Editing a minibinder against a DUF5615 domain-containing protein

The starting design is a 71-residue, largely helical minibinder with a short strand that pairs with an edge strand of its target, a DUF5615 domain-containing protein from Flavobacterium.

Target sequence: MKLLLDENLSWRMIKKLTPYFTEVVHASELKIIQPANDISIWNYAKKNGFTILSKDDDFEKIVLLKKAPPKLIYLKTYNLDTKKLVDLIIENKDKITEFIDSDENDIFEIYSN

Starting design: QSLLEQALDRIRRHGLELTPELRRAIREARASEEEQRRRDPGPEAGQDVRYLSLRPLRRLWRVILRAIRAQ

Binder residues 48 to 52 run along target residues 106 to 111, joined to them by backbone hydrogen bonds. Alongside, the binder's L3, L54, R58 and W61 gather around the target helix that carries L64. All structures and binding outcomes here are computational predictions, and none has been measured. Each variant is compared with the parent, the best design up to that point. Edited positions always belong to the binder.

We begin with Y to A at position 51. Think of it as a predicted upgrade to binding, and it is carried forward. On the binder's strand, tyrosine packs against the target's F99 and F108, whereas alanine touches only N105. Giving up aromatic contacts looks costly, so the gain suggests that the large ring fits this site poorly.

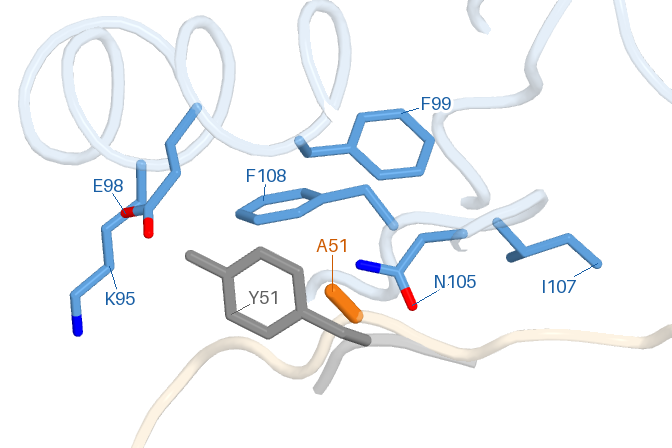
Y to A at position 51 near the target's F99, N105 and F108, with the old side chain gray, the new one orange and target residues blue. Here and below, any dashes link polar atoms that lie close in one sampled model; a bond that most other predictions lack is treated as absent in the text.

Next come R to H at position 50 and L to S at position 52. I'd call the pair a heavy loser for predicted binding, and the parent stays. Both residues pair with the target's strand, and R50 also forms a salt bridge with its E109, against which L52 packs. The variant cannot be placed on the target with confidence. Shortening both side chains may undermine the pairing, though neither edit can be blamed individually.

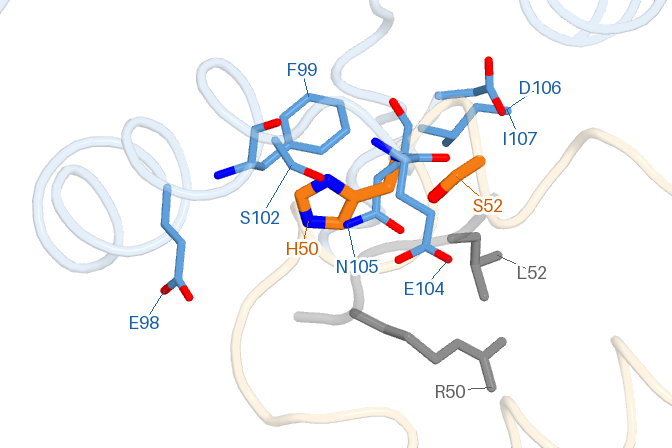
R to H at position 50 and L to S at position 52, laid onto the earlier design's pose, with target residues including N105, D106 and I107.

With D to N at position 48 and L to R at position 52, the binder is predicted to bind more tightly, and both edits are kept. In the loop before the strand, asparagine preserves aspartate's contacts with the target's L88 and Y111. Arginine retains the strand pairing and adds a salt bridge to the target's E109, despite approaching its positive K76. Both edits make the binder more positive beside an acidic strand, a plausible shared benefit.

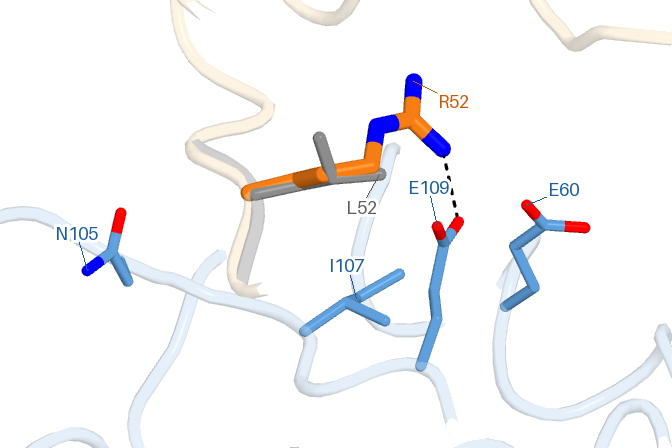
L to R at position 52, with the target's E60, I107 and E109.

P to W at position 43 is likely detrimental to binding relative to the parent, and is dropped. Either residue packs against the target's Y111 from this loop, while the binder's V49 loses touch with the target's K95. Proline restricts backbone motion, so it may support the loop in a way that tryptophan cannot.

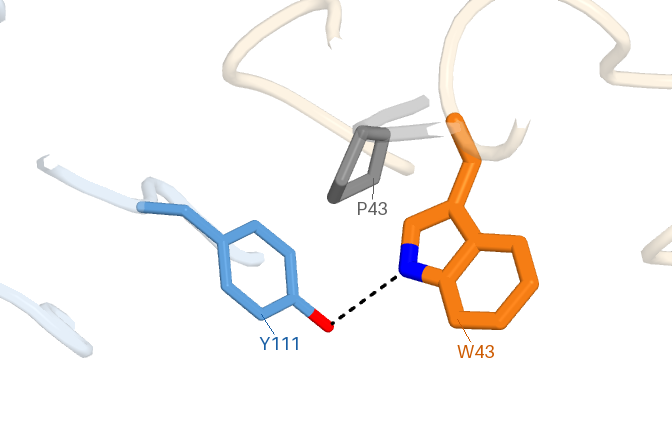
P to W at position 43, beside the target's Y111.

Think of L to R at position 54 with R to K at position 58 as a severe predicted downgrade, which leaves the parent in place. Both lie in the binder's third helix. L54 nestles among the target's V63, L64 and I107, while R58 hydrogen-bonds to the backbone of V63 and L64 and forms a salt bridge with D106. No reliable binding arrangement emerges for the variant. A charge in that hydrophobic patch is probably costly, and lysine offers fewer hydrogen bonds than arginine.

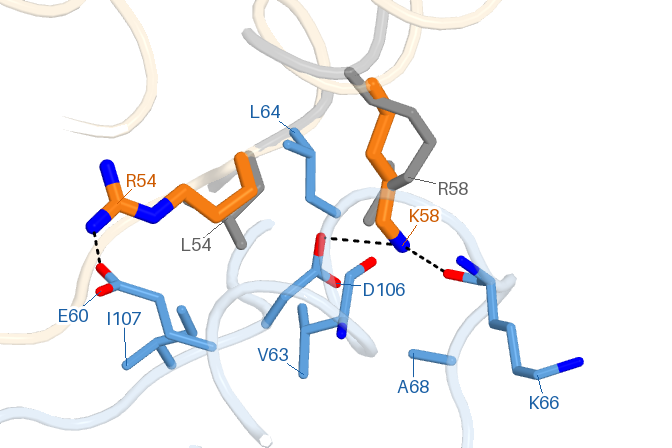
L to R at position 54 and R to K at position 58, with the target's V63, L64, D106 and I107.

I'd call Q to P at position 47 a loser for predicted binding, so it is set aside. This loop glutamine only grazes the target's K95. Proline packs against the target's L88 and S112, but the binder's P43 and V49 lose contact with Y111 and K95, respectively. The stiffer backbone may reshape the loop at its neighbours' expense.

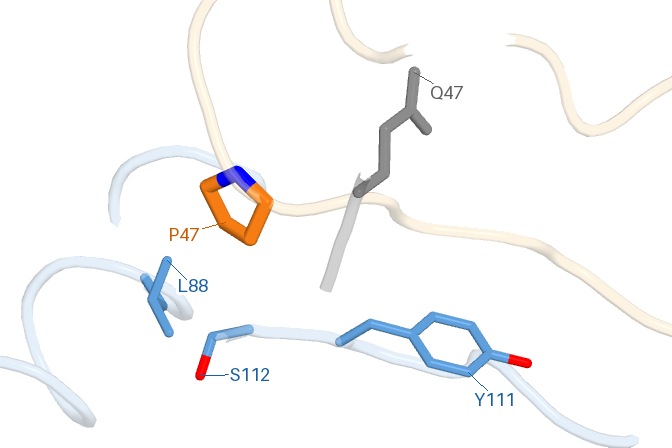
Q to P at position 47, with the old binder laid onto the new pose and the target's L88, Y111 and S112.

Given L to H at position 3 and V to Y at position 49, the binder is expected to bind about as before, and the parent stands. In the first helix, histidine keeps leucine's packing on the target's E60 and L64 and adds a hydrogen bond to E60. On the strand, tyrosine still meets the target's N92, K95 and F108 but loses I110. The binder's N48 and S53 also gain hydrogen bonds, yet these additions bring no clear net benefit.

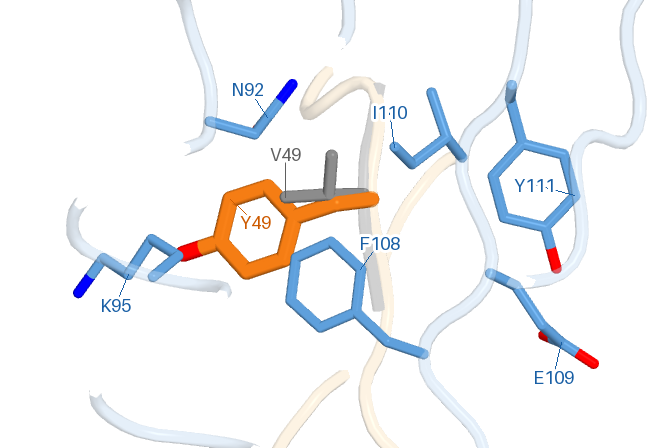
V to Y at position 49, with the target's N92, K95, F108 and I110.

N to Y at position 48 with R to V at position 58 is likely very detrimental to binding, and neither is kept. Tyrosine retains the backbone bond to the target's Y111 and shifts its packing from L88 to Y111. Valine still touches the target's L64 but loses arginine's backbone hydrogen bonds, its K67 contact and its D106 salt bridge. That missing network is the likelier cause, although the edits come together.

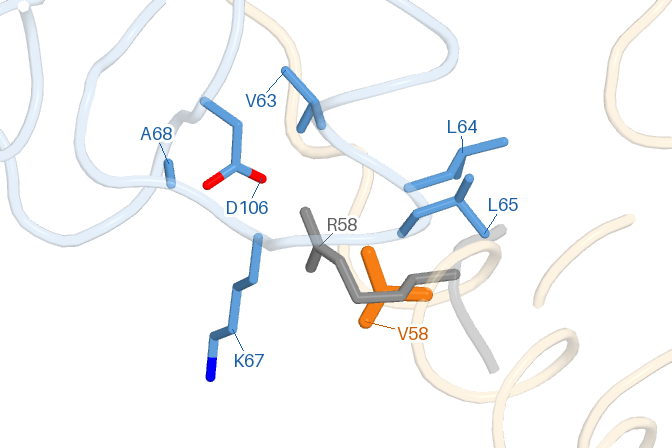
R to V at position 58, with the target's V63, L64, K67 and D106.

Think of P to I at position 43 plus R to M at position 52 as a predicted downgrade, and the parent remains. Isoleucine lets go of the target's Y111. Methionine keeps the strand pairing and packs on the target's E109, but without a charge it cannot form the salt bridge. Either loss could matter.

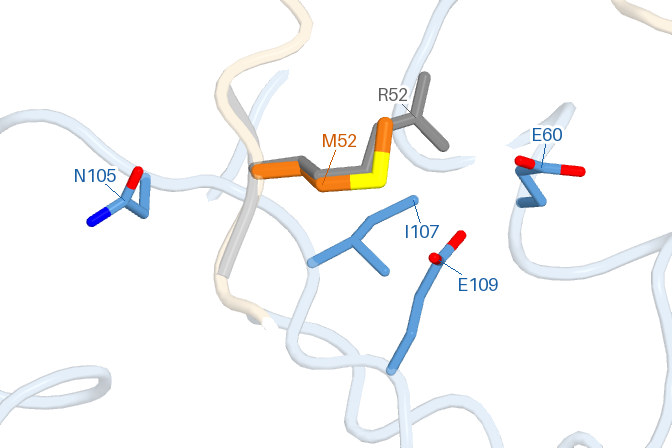
R to M at position 52, with the target's E60, I107 and E109.

I'd call L to I at position 3 with R to Q at position 50 a loser for expected binding, and both are discarded. Isoleucine meets the target's E60 and L64 just as leucine does. Glutamine keeps the backbone pairing with the target's E109 and adds a hydrogen bond to Y111, while the binder's P43 slips off Y111. Removing a positive charge near the acidic strand may contribute, though the contacts give no clear answer.

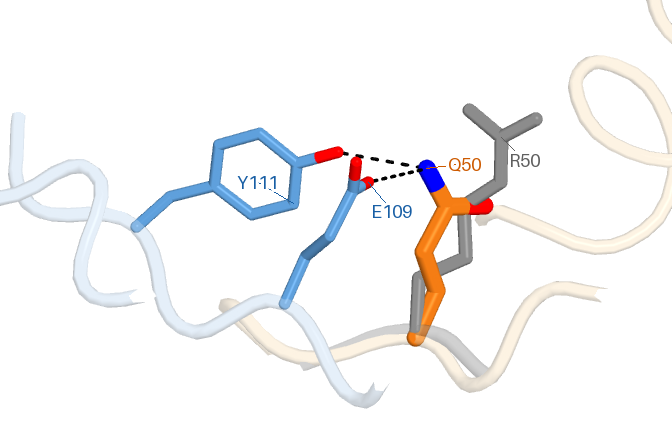
R to Q at position 50, with the target's E109 and Y111.

With L to F at position 57 and L to W at position 65, the binder is predicted to bind more loosely, so the parent is retained. Before and after, these third-helix residues merely brush the target's L64 and L65, respectively. The larger rings add no real packing, and the contacts do little to explain the decline.

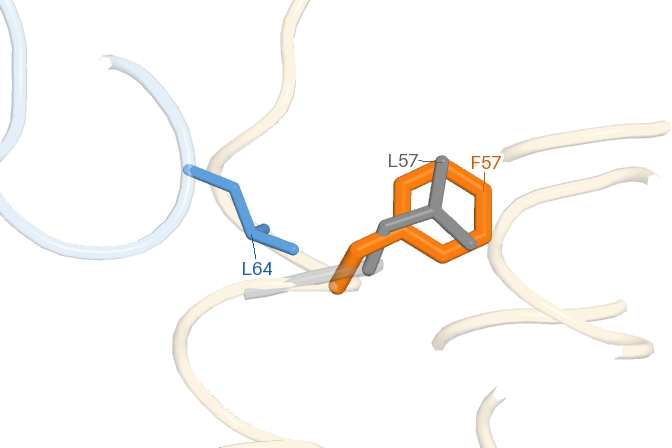
L to F at position 57, beside the target's L64.

A to V at position 51 with S to N at position 53 is likely beneficial for binding, and this variant becomes the parent. Valine keeps alanine's contact with the target's N105 and reaches F99 and F108, though the binder's V49 loses K95 and I110. In the loop after the strand, asparagine hydrogen-bonds to the target's E104 backbone, as serine does. Valine is compact and suits strands, making it the more plausible contributor, but it is not tested alone.

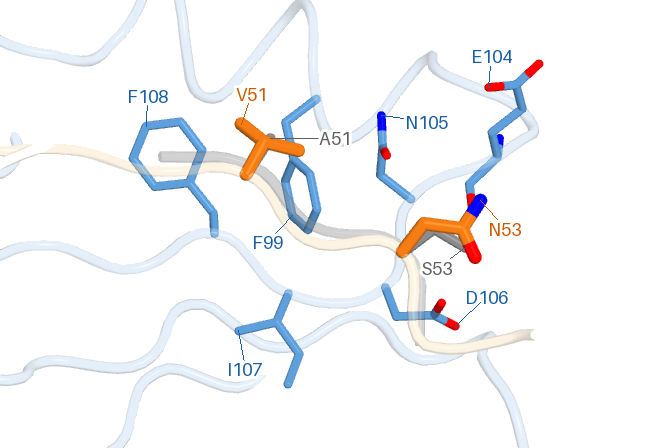
A to V at position 51 and S to N at position 53, with the target's F99, E104, N105 and F108.

Think of N to L at position 53 as a neutral edit for predicted binding, and asparagine stays. Leucine replaces the hydrogen bond to the target's E104 with packing on it. The binder's R55 gains a salt bridge to E104, while its Q6 loses a hydrogen bond to the target's K61. The bond from position 53 appears replaceable.

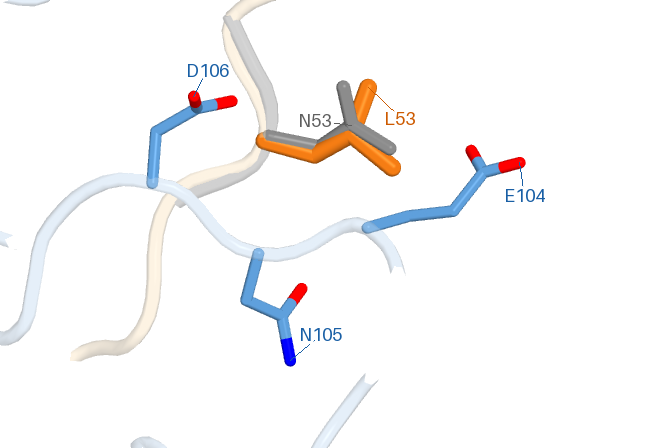
N to L at position 53, with the target's E104, N105 and D106.

I'd call W to V at position 61 about neutral for predicted binding, so the parent is unchanged. In the third helix, tryptophan covers the target's K61 and L64, while valine meets only L64. The binder's L57 now packs on L64 too, perhaps compensating for the missing ring.

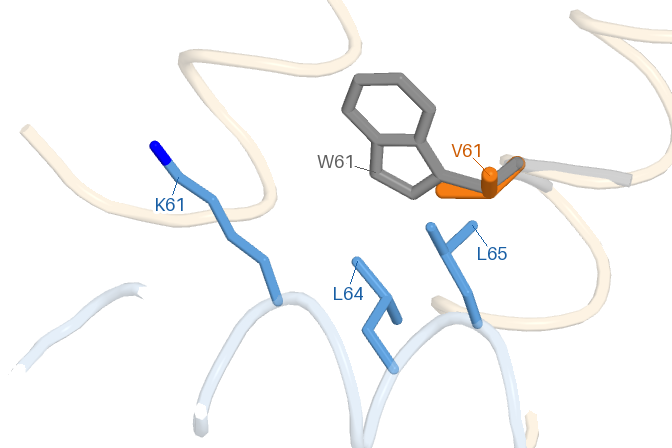
W to V at position 61, with the target's K61, L64 and L65.

After R to Y at position 52, the binder is expected to bind more loosely, and arginine stays. In this parent, arginine forms salt bridges with the target's E60 and E109. Tyrosine hydrogen-bonds to both, keeps the strand pairing and adds packing on I107, while the binder's N53 and Q6 lose hydrogen bonds. This lone edit suggests that charge matters between the two glutamates, in keeping with the methionine variant.

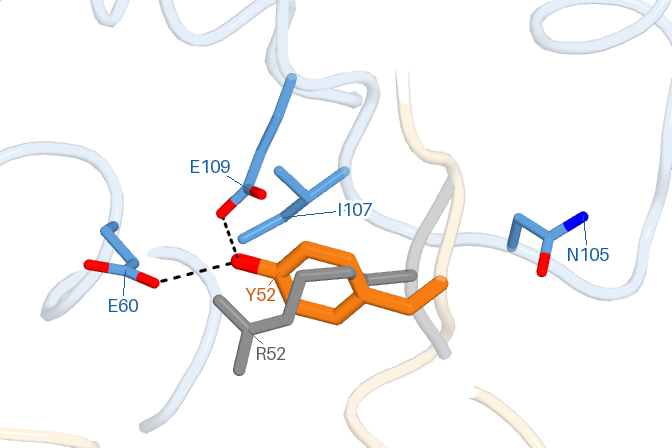
R to Y at position 52, with the target's E60, I107 and E109.

D to Y at position 40 with V to F at position 51 is likely detrimental to binding, and is not adopted. Loop position 40 makes no lasting target contact with either residue. Phenylalanine keeps valine's partners and adds the target's E98, while the binder's V49 trades N92 for K95. As with the original tyrosine, a ring at 51 may be too bulky, though an indirect effect from position 40 remains possible.

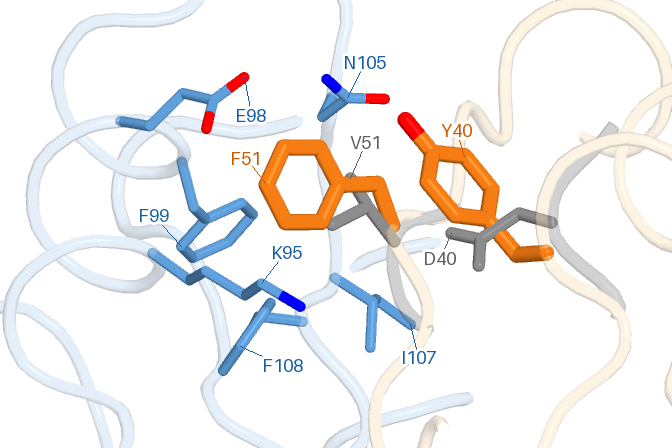
V to F at position 51 and D to Y at position 40, with target residues including E98, F99, N105 and F108.

Think of P to F at position 43 with R to Y at position 50 as a large predicted downgrade, and the parent holds. Phenylalanine loses proline's contact with the target's Y111. Tyrosine keeps the backbone pairing with the target's E109 and packs against it, but removes a positive charge. Both positions have changed in other weaker variants, though these modest contact changes hardly explain so large a drop.

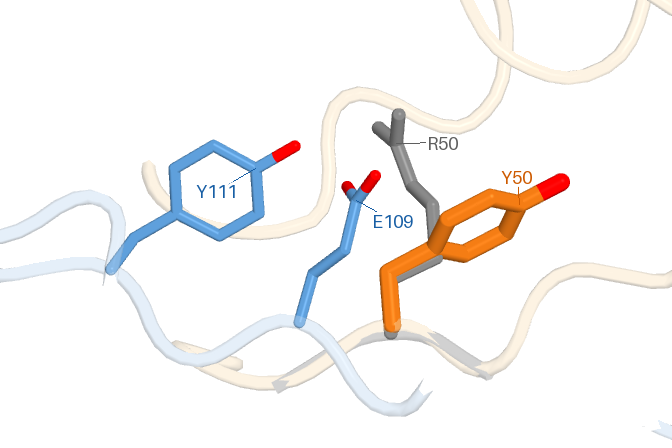
R to Y at position 50, with the target's E109 and Y111.

I'd call Q to M at position 6 with R to E at position 58 a loser for predicted binding, and neither is carried forward. In the first helix, methionine replaces a hydrogen bond to the target's K61 with packing. Glutamate forms a salt bridge with the target's K67 but gives up arginine's bonds to D106 and to the backbone of V63 and L64. The new charge pair seems a poor substitute, although position 6 may contribute.

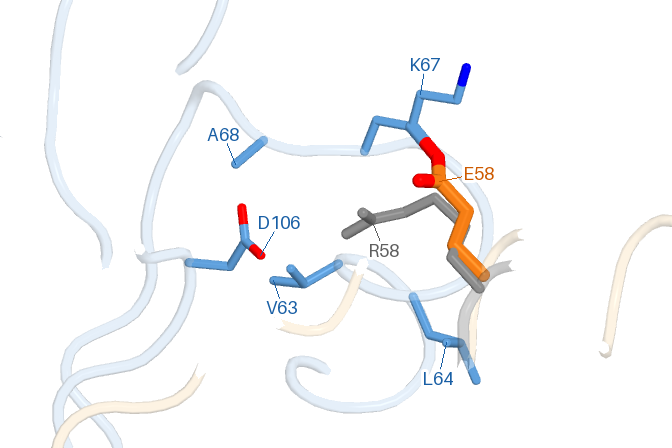
R to E at position 58, with the target's V63, L64, K67 and D106.

The best design overall carries D to N at position 48, Y to V at position 51, L to R at position 52 and S to N at position 53. It is predicted to bind far better than the start, with a confidently modelled interface.

Final design: QSLLEQALDRIRRHGLELTPELRRAIREARASEEEQRRRDPGPEAGQNVRVRNLRPLRRLWRVILRAIRAQ

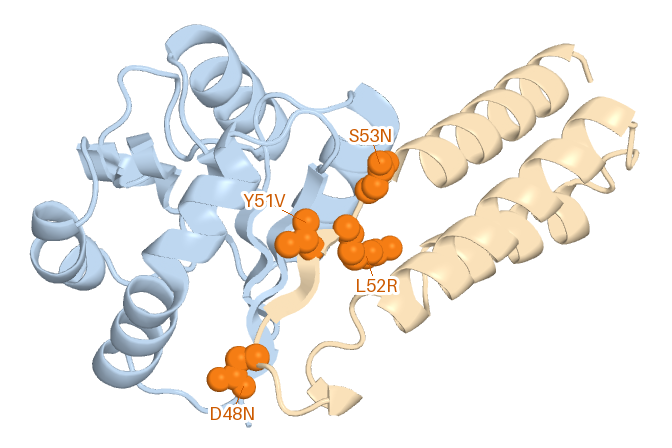
The whole final complex, with the target pale blue, the binder pale orange and side chains that differ from the start as orange spheres.

For this target, the predictions favor a binder strand paired with target residues 106 to 111, with helices covering the patch around the target's L64. On the strand, they favor a compact hydrophobic residue at 51, facing the target's F99 and F108, and arginine at 52, between its E60 and E109. In the third helix, they favor leucine at 54 against the hydrophobic patch and arginine at 58, which reaches both the target's helix backbone and D106. Proline at 43, asparagine at 48 and arginine at 50 are worth keeping. Apart from 43 and 52 and the original tyrosine at 51, the evidence at these positions comes from paired edits.

Binder positions 53 and 61 appear more tolerant, as 3 and 49 may be. The predictions argue against aromatic rings at 51, uncharged residues at 52, proline at 47, a charge at 54 and replacing arginine at 58. Extra bulk at the fringe of the interface brings no predicted reward.